Target, an HPt domain-containing protein from Fodinibius: MTDLSYLREIAMGDDSIVIEATEAFLENTPATIENIQKYYKDGEWQKLYKQAHKIKPNLKYMGMERAHELILDIEEQANTGKISDDLGDKISEFCSLNKQALKELSDKIEALKA

Starting nanobody, numbered sequentially along the chain: QVQLVESGGGLVQAGGSLRLSCAASGSIFSLNVMGWYRQAPGKQRELVAAITSGGTTNYADSVKGRFTISRDNAKNTVYLQMNSLKPGDTAVYYCNLFDVDSEGVRTYWGQGTQVTVSS

In silico complex, binder last:
């Protein structure tokens, strides 16, 4: 459910660029998903927007297509304040996908460093 | 925030040369890719050339042997030397920066500079 091929293409075979981008994602994403869940529960739409906006490009470069689709919707709803009844379910799915991605990317980055 | 400022575009006769420059203002990190894309009217934006912070280069087939990308890391500036220009090289040329830091990836684009090659 992750795909580093696009990132590797941009990096033109420079594994240092791929490793740094992937390590940044691994380091920051646990706190980001916690904040997204918290800000949704507290109705902090501006803070939710900022978290969604920040993580959005990273999901693209990790090849996380479904998570990227979800964050686009989360970001848009947070920006307008027009919250759908199913946004909570979308956030739950988003967090689950990111937790799975963290496991996958941890394995991939160990293979790159070997 | 980073801003990219392109310069060096203009009008030139076929067979002529131009040199594009793109300076990144602000802080960029040691791991990045800088490059040039171009877009002619009615066409999709296409990669022309890119160079990593480590000096690895890539060129579109249509420009190999005619264009040379280089960079000055101390000035955060990328250059595109364009020789043997053809009318088909006419386009808006955009500078691009793919920057990687501890916060993740960021991509920046310049405003574009027009290159026009007359026959």
């Amino acid at each position: 459910m992750t795909d580093l091929s696009y990132l590797r293409e941009i990096a033109m075979g420079d594994d240092s660029i791929v490793i740094e981008a992937t390590e940044a994602f691994l380091e920051n994403t646990p706190a980001t998903i916690e904040n997204i869940q918290k800000y949704y529960k507290d109705g902090e739409w501006q803070k939710l927007y900022k978290q969604a906006h920040k993580i959005k490009p990273n999901l693209k470069y990790m090849g996380m297509e479904r998570a990227h689709e979800l964050i686009l919707d989360i970001e848009e709803q947070a920006n307008t304040g027009k919250i759908s009844d199913d946004l909570g379910d979308k956030i739950s799915e988003f967090c689950s996908l990111n937790k799975q991605a963290l496991k996958e990317l941890s394995d991939k980055i160990e293979a790159l460093k070997a | 925030q980073v801003q990219l400022v392109e310069s060096g575009g203009g009008l030139v006769q076929a067979g002529g040369s131009l040199r594009l420059s793109c300076a990144a203002s602000g802080s960029i990190f040691s791991l990045n890719v800088m490059g040039w894309y171009r877009q002619a009217p009615g066409k999709q934006r296409e990669l022309v050339a890119a160079i990593t912070s480590g000096g690895t280069t890539n060129y579109a087939d249509s420009v190999k042997g005619r264009f040379t990308i280089s960079r000055d890391n101390a000035k955060n500036t990328v250059y595109l030397q364009m020789n043997s220009l053809k009318p088909g090289d006419t386009a808006v040329y955009y500078c691009n920066l793919f920057d990687v830091d501890s916060e993740g990836v960021r991509t920046y684009w310049g405003q574009g500079t027009q290159v026009t090659v007359s026959s």

All structures and binding changes described here are a computational model's predictions, not measurements.

## Trial 1

The swap p.Val105Thr in CDR3 is predicted to weaken binding relative to the starting nanobody, which remains the template (the best design so far). Val105 rests against target Ala21, Asn58 and Tyr61, and its backbone hydrogen-bonds to that asparagine. Threonine keeps Ala21, Tyr61 and a hydrogen bond but loses the packing against Asn58, while binder Glu103 loses its salt bridge to target Lys54. Since threonine is essentially valine with a hydroxyl replacing a methyl, this site probably prefers a nonpolar group.

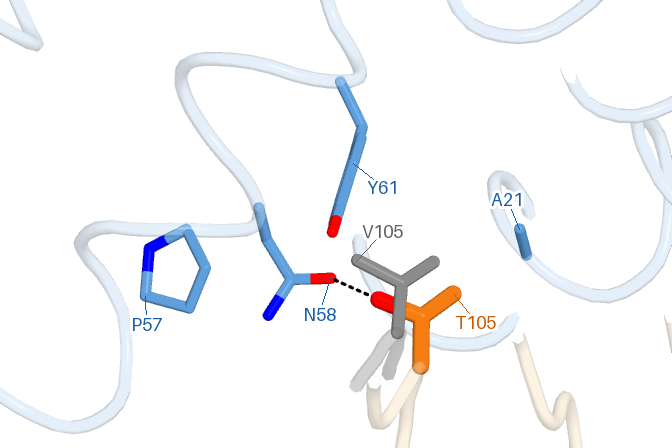
The p.Val105Thr swap, old side chain gray and new orange, with target Ala21, Pro57, Asn58 and Tyr61 in blue. Throughout, dashed lines are the polar contacts of just the one model drawn; the discussion ignores those that don't recur across predictions.

## Trial 2

With p.Phe98Tyr and p.Val105Glu, both in CDR3, predicted affinity decreases sharply. In the template, Phe98 fills a hydrophobic patch made of target Leu7, Ile10, Ile17 and Tyr61, a tyrosine it shares with Val105. The variant cannot be placed reliably, so its contacts are unknown. Burying a hydroxyl or a charge here could be costly, but either swap may be responsible.

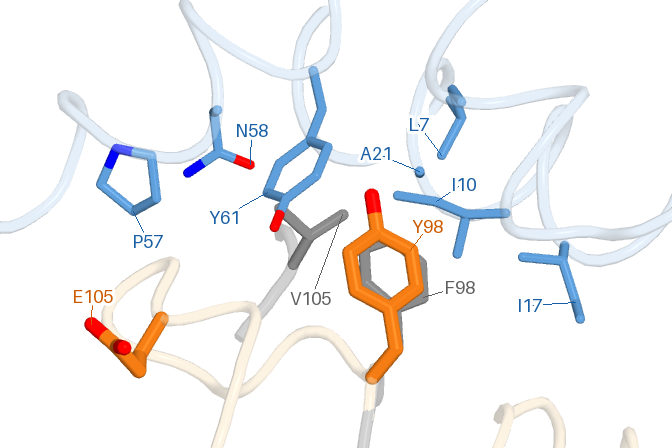
The p.Phe98Tyr and p.Val105Glu swaps laid onto the template's pose, near target Leu7, Ile10, Ile17, Ala21 and Tyr61.

## Trial 3

Combining p.Thr52Asn in CDR2 with p.Thr107Glu in CDR3 increases predicted affinity. Asn52 keeps threonine's contact with target Met12 and adds a hydrogen bond to the backbone of Ala11. Where Thr107 only grazed target Tyr61, the longer glutamate lies against it, hydrogen-bonds to it and forms a salt bridge with Lys60. Binder Val33 also gains contact with Met12, and Val100 with Ile17. Both swaps find plausible polar partners, so either could contribute, and both enter the template.

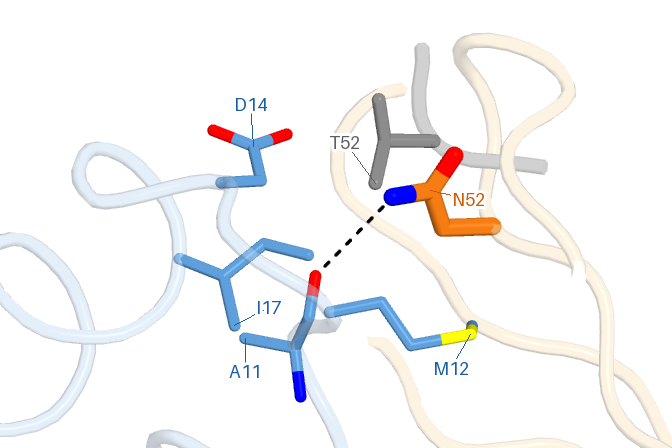
The p.Thr52Asn swap beside target Ala11, Met12, Asp14 and Ile17.

## Trial 4

Predicted affinity decreases with p.Leu31Phe in CDR1 and p.Val100Met in CDR3. Leu31 spans target Ser16, Ile17 and Glu20, whereas phenylalanine here holds only Ile17. Met100 meets Ile17, Glu20 and Ala21 just as valine did. Elsewhere, binder Asn52 loses its hydrogen bond, Val33 leaves Met12 and Phe98 leaves Ile17, suggesting that the extra bulk shifts the fit. Neither swap is kept.

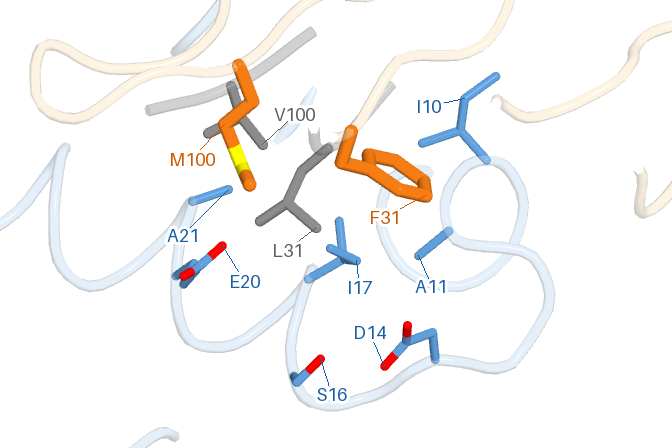
The p.Leu31Phe and p.Val100Met swaps with target Ser16, Ile17, Glu20 and Ala21.

## Trial 5

Together, p.Asn32Thr in CDR1 and p.Ser102Ile in CDR3 are predicted to weaken binding greatly. Residue 32 only brushes target Ile17 in either form, and the backbone of residue 102 still hydrogen-bonds to target Glu20 and Asn28. The contacts do not explain the loss, and the template is unchanged.

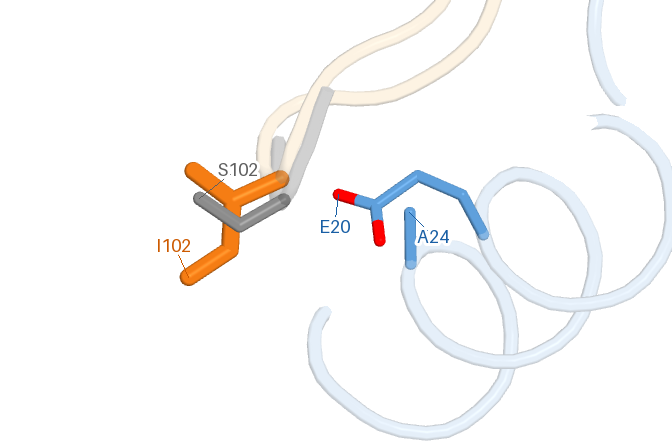
The p.Ser102Ile swap near target Glu20 and Ala24.

## Trial 6

On its own, p.Leu31Ile lowers predicted affinity. Isoleucine retains target Ile17 but gives up Ser16 and Glu20. The hydrogen bond from binder Asn52 also goes, as does the packing of Val100 against Ile17 and of Val105 against target Asn58. Isoleucine matches leucine in size but branches closer to the backbone, so shape appears to matter along with hydrophobicity. Leu31 stays.

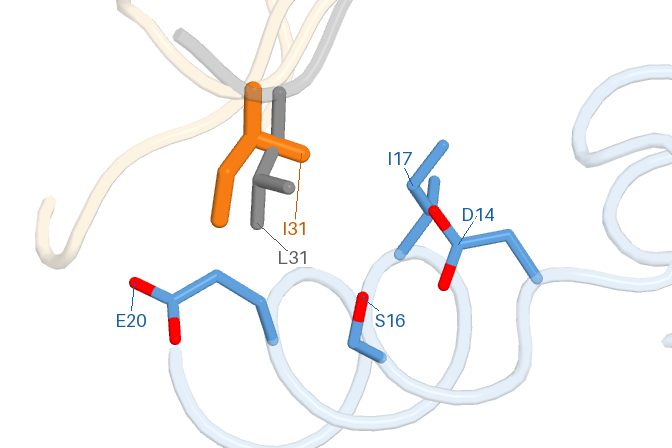
The p.Leu31Ile swap facing target Asp14, Ser16, Ile17 and Glu20.

## Trial 7

A large decrease in predicted affinity follows p.Ser53Thr in CDR2 and p.Gly104Ala in CDR3. In the template, Ser53 skims target Asp14, and Gly104 skims target Ala24, Asn28 and Asn58. Each swap adds just a methyl group, yet the variant's position on the target becomes uncertain. Glycine may allow a tight turn or close approach that alanine cannot, though position 53 could equally be the cause. Both swaps are dropped.

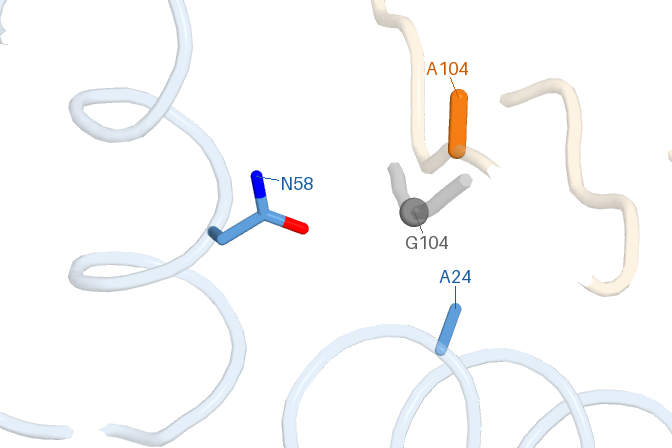
The p.Gly104Ala swap next to target Ala24 and Asn58.

## Trial 8

The pair p.Asn52Leu and p.Glu107Thr is predicted to weaken binding substantially. Leu52 touches target Met12, Asp14 and Ile17, but its side chain cannot hydrogen-bond to Ala11. Thr107 still lies against target Tyr61, without the hydrogen bond or the salt bridge to Lys60. Binder Val33 and Val100 lose some packing, and Ser102 loses its bond to Glu20. Leucine's wider contact seems not to make up for these losses, and the template stands.

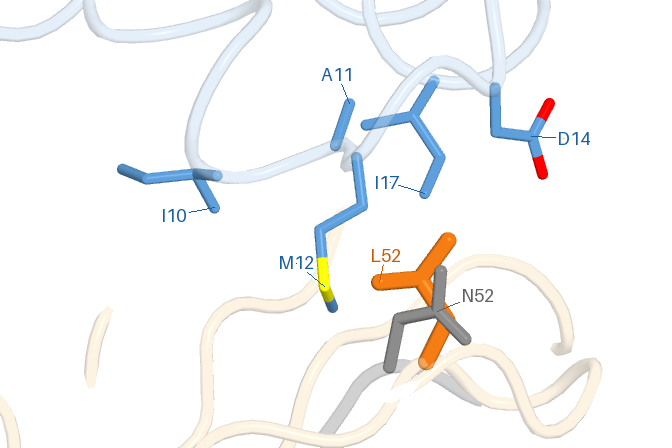
The p.Asn52Leu swap among target Ala11, Met12, Asp14 and Ile17.

## Trial 9

Predicted affinity falls steeply with p.Leu31Ser and p.Ser102Ala. The small, polar Ser31 reaches target Ile17 but no longer Ser16 or Glu20. Ala102 keeps the backbone hydrogen bond to target Asn28 and loses the one to Glu20, while binder Val100 parts from Ile17. The hold on this target helix probably loosens, though the swaps' shares cannot be separated. Neither is carried forward.

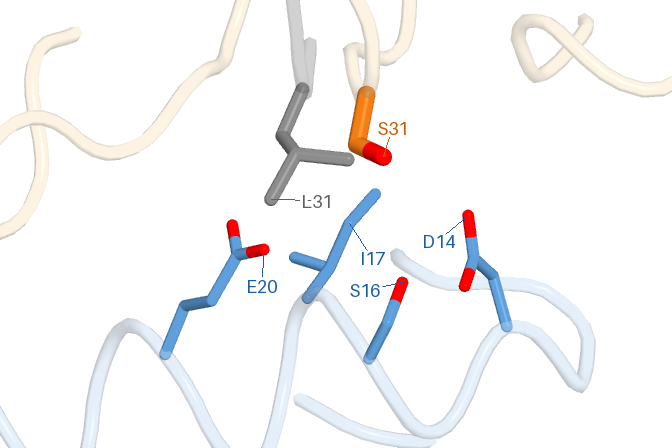
The p.Leu31Ser swap opposite target Ser16, Ile17 and Glu20.

## Trial 10

Introducing p.Asn52Thr and p.Glu107Gly causes a large drop in predicted affinity. Thr52 contacts target Ile17 in place of Ala11 and Met12. Glycine has no side chain to offer target Lys60 and hardly meets Tyr61. Binder Leu31, Val33 and Val100 each lose some packing too. As in trial 8, the polar links at 52 and 107 vanish together, so their value is inferred only as a pair. The template keeps both.

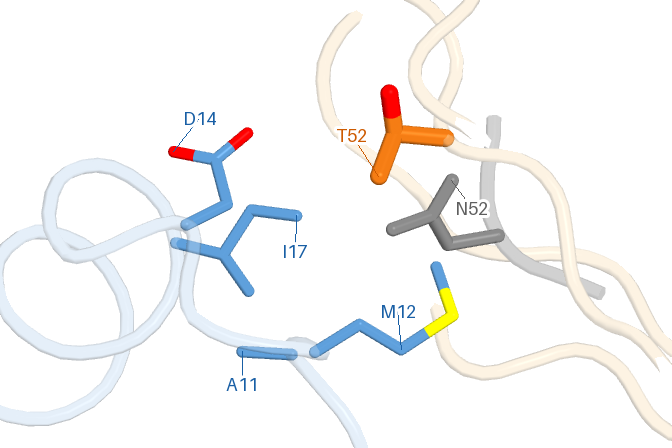
The p.Asn52Thr swap with target Ala11, Met12, Asp14 and Ile17.

## Trial 11

The swaps p.Leu31Tyr and p.Asn58Asp, the latter in CDR2, are predicted to weaken binding. Tyr31 keeps target Ile17 and hydrogen-bonds to the Ala11 backbone, but leaves Ser16 and Glu20. Binder Asn52 loses its own bond to Ala11, so one bond is merely traded for another. Asp58 has only marginal contact with target Met12, which the asparagine lay against, and binder Val100 and Val105 lose some packing. The new negative charge may also suit this acidic stretch of the target poorly. Both swaps are discarded.

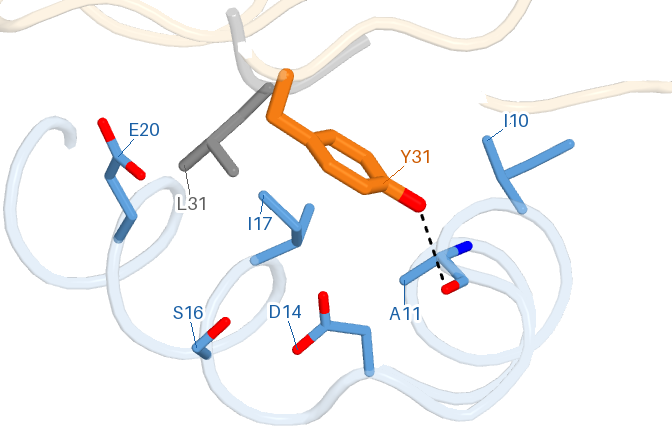
The p.Leu31Tyr swap near target Ala11, Ser16, Ile17 and Glu20.

## Trial 12

With p.Leu31Phe and p.Glu107Arg, predicted affinity decreases markedly. This time Phe31 preserves leucine's contacts with target Ser16, Ile17 and Glu20. Arg107 only glances off target Tyr6, Ile10 and Tyr61, losing glutamate's salt bridge and hydrogen bond. Binder Phe98 and Val100 leave Ile17, and Ser102 loses its bond to Glu20. The milder decrease with Phe31 in trial 4 points toward the charge reversal near target Lys60, without isolating it. The template is retained.

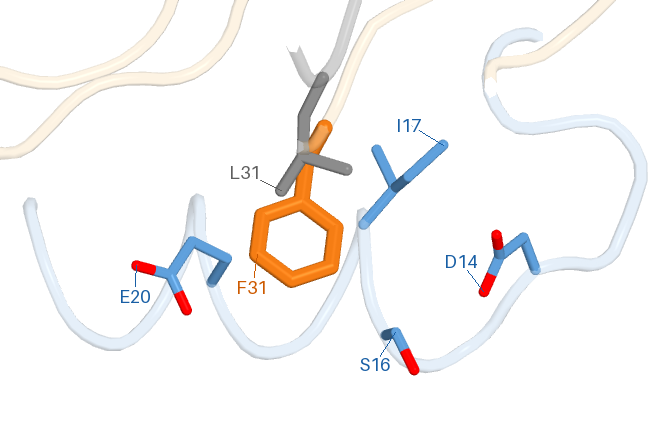
The p.Leu31Phe swap alongside target Asp14, Ser16, Ile17 and Glu20.

## Trial 13

The single swap p.Asn58Ser leaves predicted affinity essentially unchanged. Serine sits against target Met12 as asparagine does, suggesting that this contact does not need the amide group. The template keeps its asparagine.

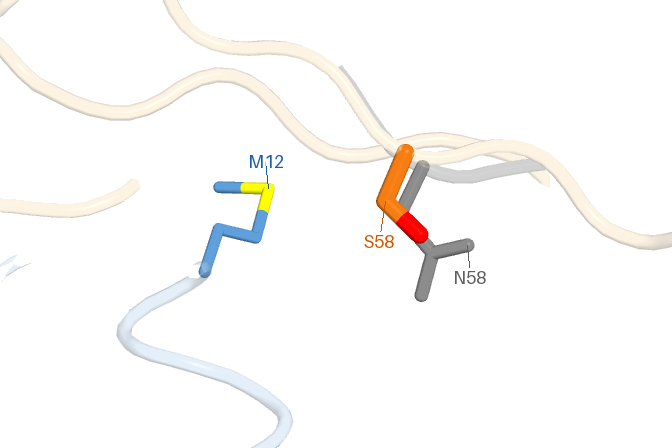
The p.Asn58Ser swap beside target Met12.

## Trial 14

Pairing p.Asn58Lys with p.Val105Ile is predicted to strengthen binding. Lys58 maintains the contact with target Met12 and adds a salt bridge to Glu9. Ile105 keeps valine's contacts with target Ala21, Asn58 and Tyr61, including the backbone hydrogen bond, but not the one Val105 makes with Pro57 in the template. Binder Asn52 loses its bond to Ala11. The new charge pair is a plausible source of the gain, though the larger nonpolar side chain at 105 may also help. Both swaps join the template.

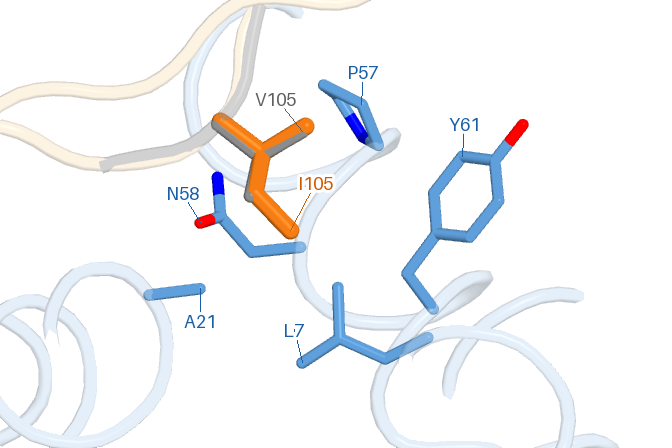
The p.Val105Ile swap among target Ala21, Pro57, Asn58 and Tyr61.

## Trial 15

Predicted affinity decreases greatly with p.Leu31Ala alone. Alanine retains only target Ile17, losing Ser16 and Glu20, and binder Ser102 loses its backbone bond to Glu20. A new contact between binder Thr56 and target Met12 does not compensate. Leucine's reach along the helix therefore looks important, and Leu31 remains.

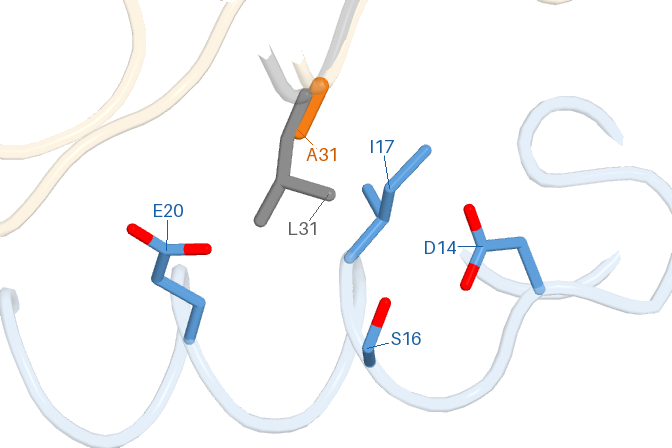
The p.Leu31Ala swap facing target Ser16, Ile17 and Glu20.

## Trial 16

Making p.Thr56Arg in CDR2 together with p.Ile105Val reduces predicted affinity. Thr56 scarcely meets target Met12, whereas arginine lies against it and hydrogen-bonds to its backbone. Val105 keeps target Tyr61 and the backbone bond to target Asn58, but no longer nestles against that asparagine or Ala21. The lost packing may outweigh the new bond, although arginine could carry its own cost. Neither swap is adopted.

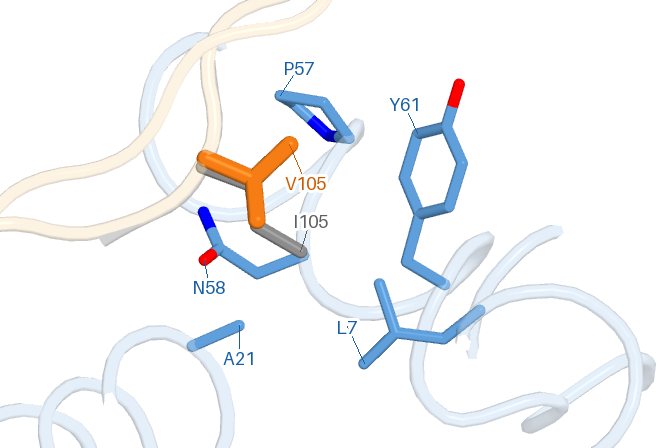
The p.Ile105Val swap with target Ala21, Pro57, Asn58 and Tyr61.

## Trial 17

The CDR3 swap p.Asp101Thr increases predicted affinity. Asp101 lies at the fringe of target Glu20 and Ala24, and threonine only grazes Ala24. Binder Asn52 regains its hydrogen bond to Ala11, while Val33 leaves Met12 and both Phe98 and Val100 leave Ile17. These mixed changes do not clearly explain the gain, but removing a negative charge near Glu20 may relieve repulsion. Thr101 enters the template.

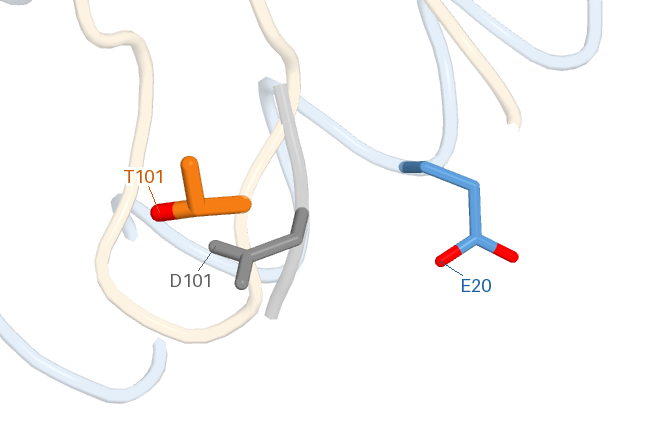
The p.Asp101Thr swap near target Glu20.

## Resulting design

The best design overall carries p.Thr52Asn, p.Asn58Lys, p.Asp101Thr, p.Val105Ile and p.Thr107Glu. Its interface is modelled with confidence, and it is predicted to bind far more strongly than the starting nanobody.

Its sequence: QVQLVESGGGLVQAGGSLRLSCAASGSIFSLNVMGWYRQAPGKQRELVAAINSGGTTKYADSVKGRFTISRDNAKNTVYLQMNSLKPGDTAVYYCNLFDVTSEGIREYWGQGTQVTVSS

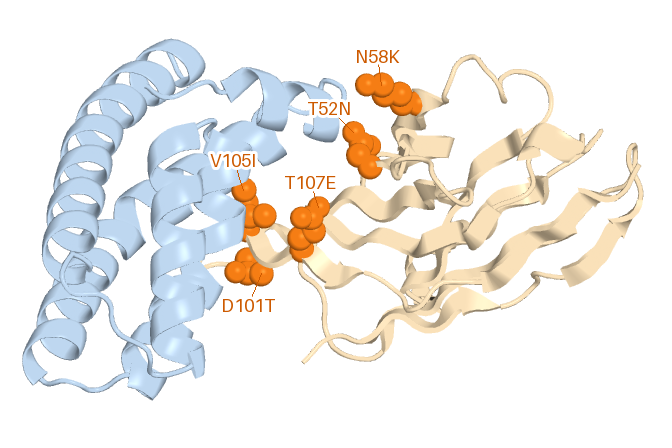
The final complex, target pale blue and binder pale orange, with side chains that differ from the start as orange spheres.

## What the target wants

The predictions favor a closely fitted nonpolar core. Binder Leu31 covers target Ser16, Ile17 and Glu20, and every design replacing it fares worse, including single swaps to isoleucine and alanine. Phe98 covers target Leu7, Ile10 and Tyr61, with support from Val33 on Ile10, Ala50 on Met12, and Val100 on Glu20 and Ala21. Position 105 appears to need a branched nonpolar side chain against target Ala21, Asn58 and Tyr61. Backbone hydrogen bonds tie binder 105 to that asparagine and binder 102 to target Asn28.

Around this core, the predictions favor complementary polar groups: binder Glu107 for target Lys60 and Tyr61, Lys58 for Glu9, and Asn52 for the Ala11 backbone, with the latter two also resting on Met12. Each arrived alongside another swap, so their individual worth is uncertain. Neutral threonine at 101 is favored over aspartate in a direct comparison.

The clearest things to avoid are shrinking or reshaping Leu31, making position 105 polar, and placing an acid at 101. Paired swaps also argue for caution about removing or reversing the charge at 107, adding a hydroxyl at 98, or altering Asn32, Ser53, Ser102 and Gly104.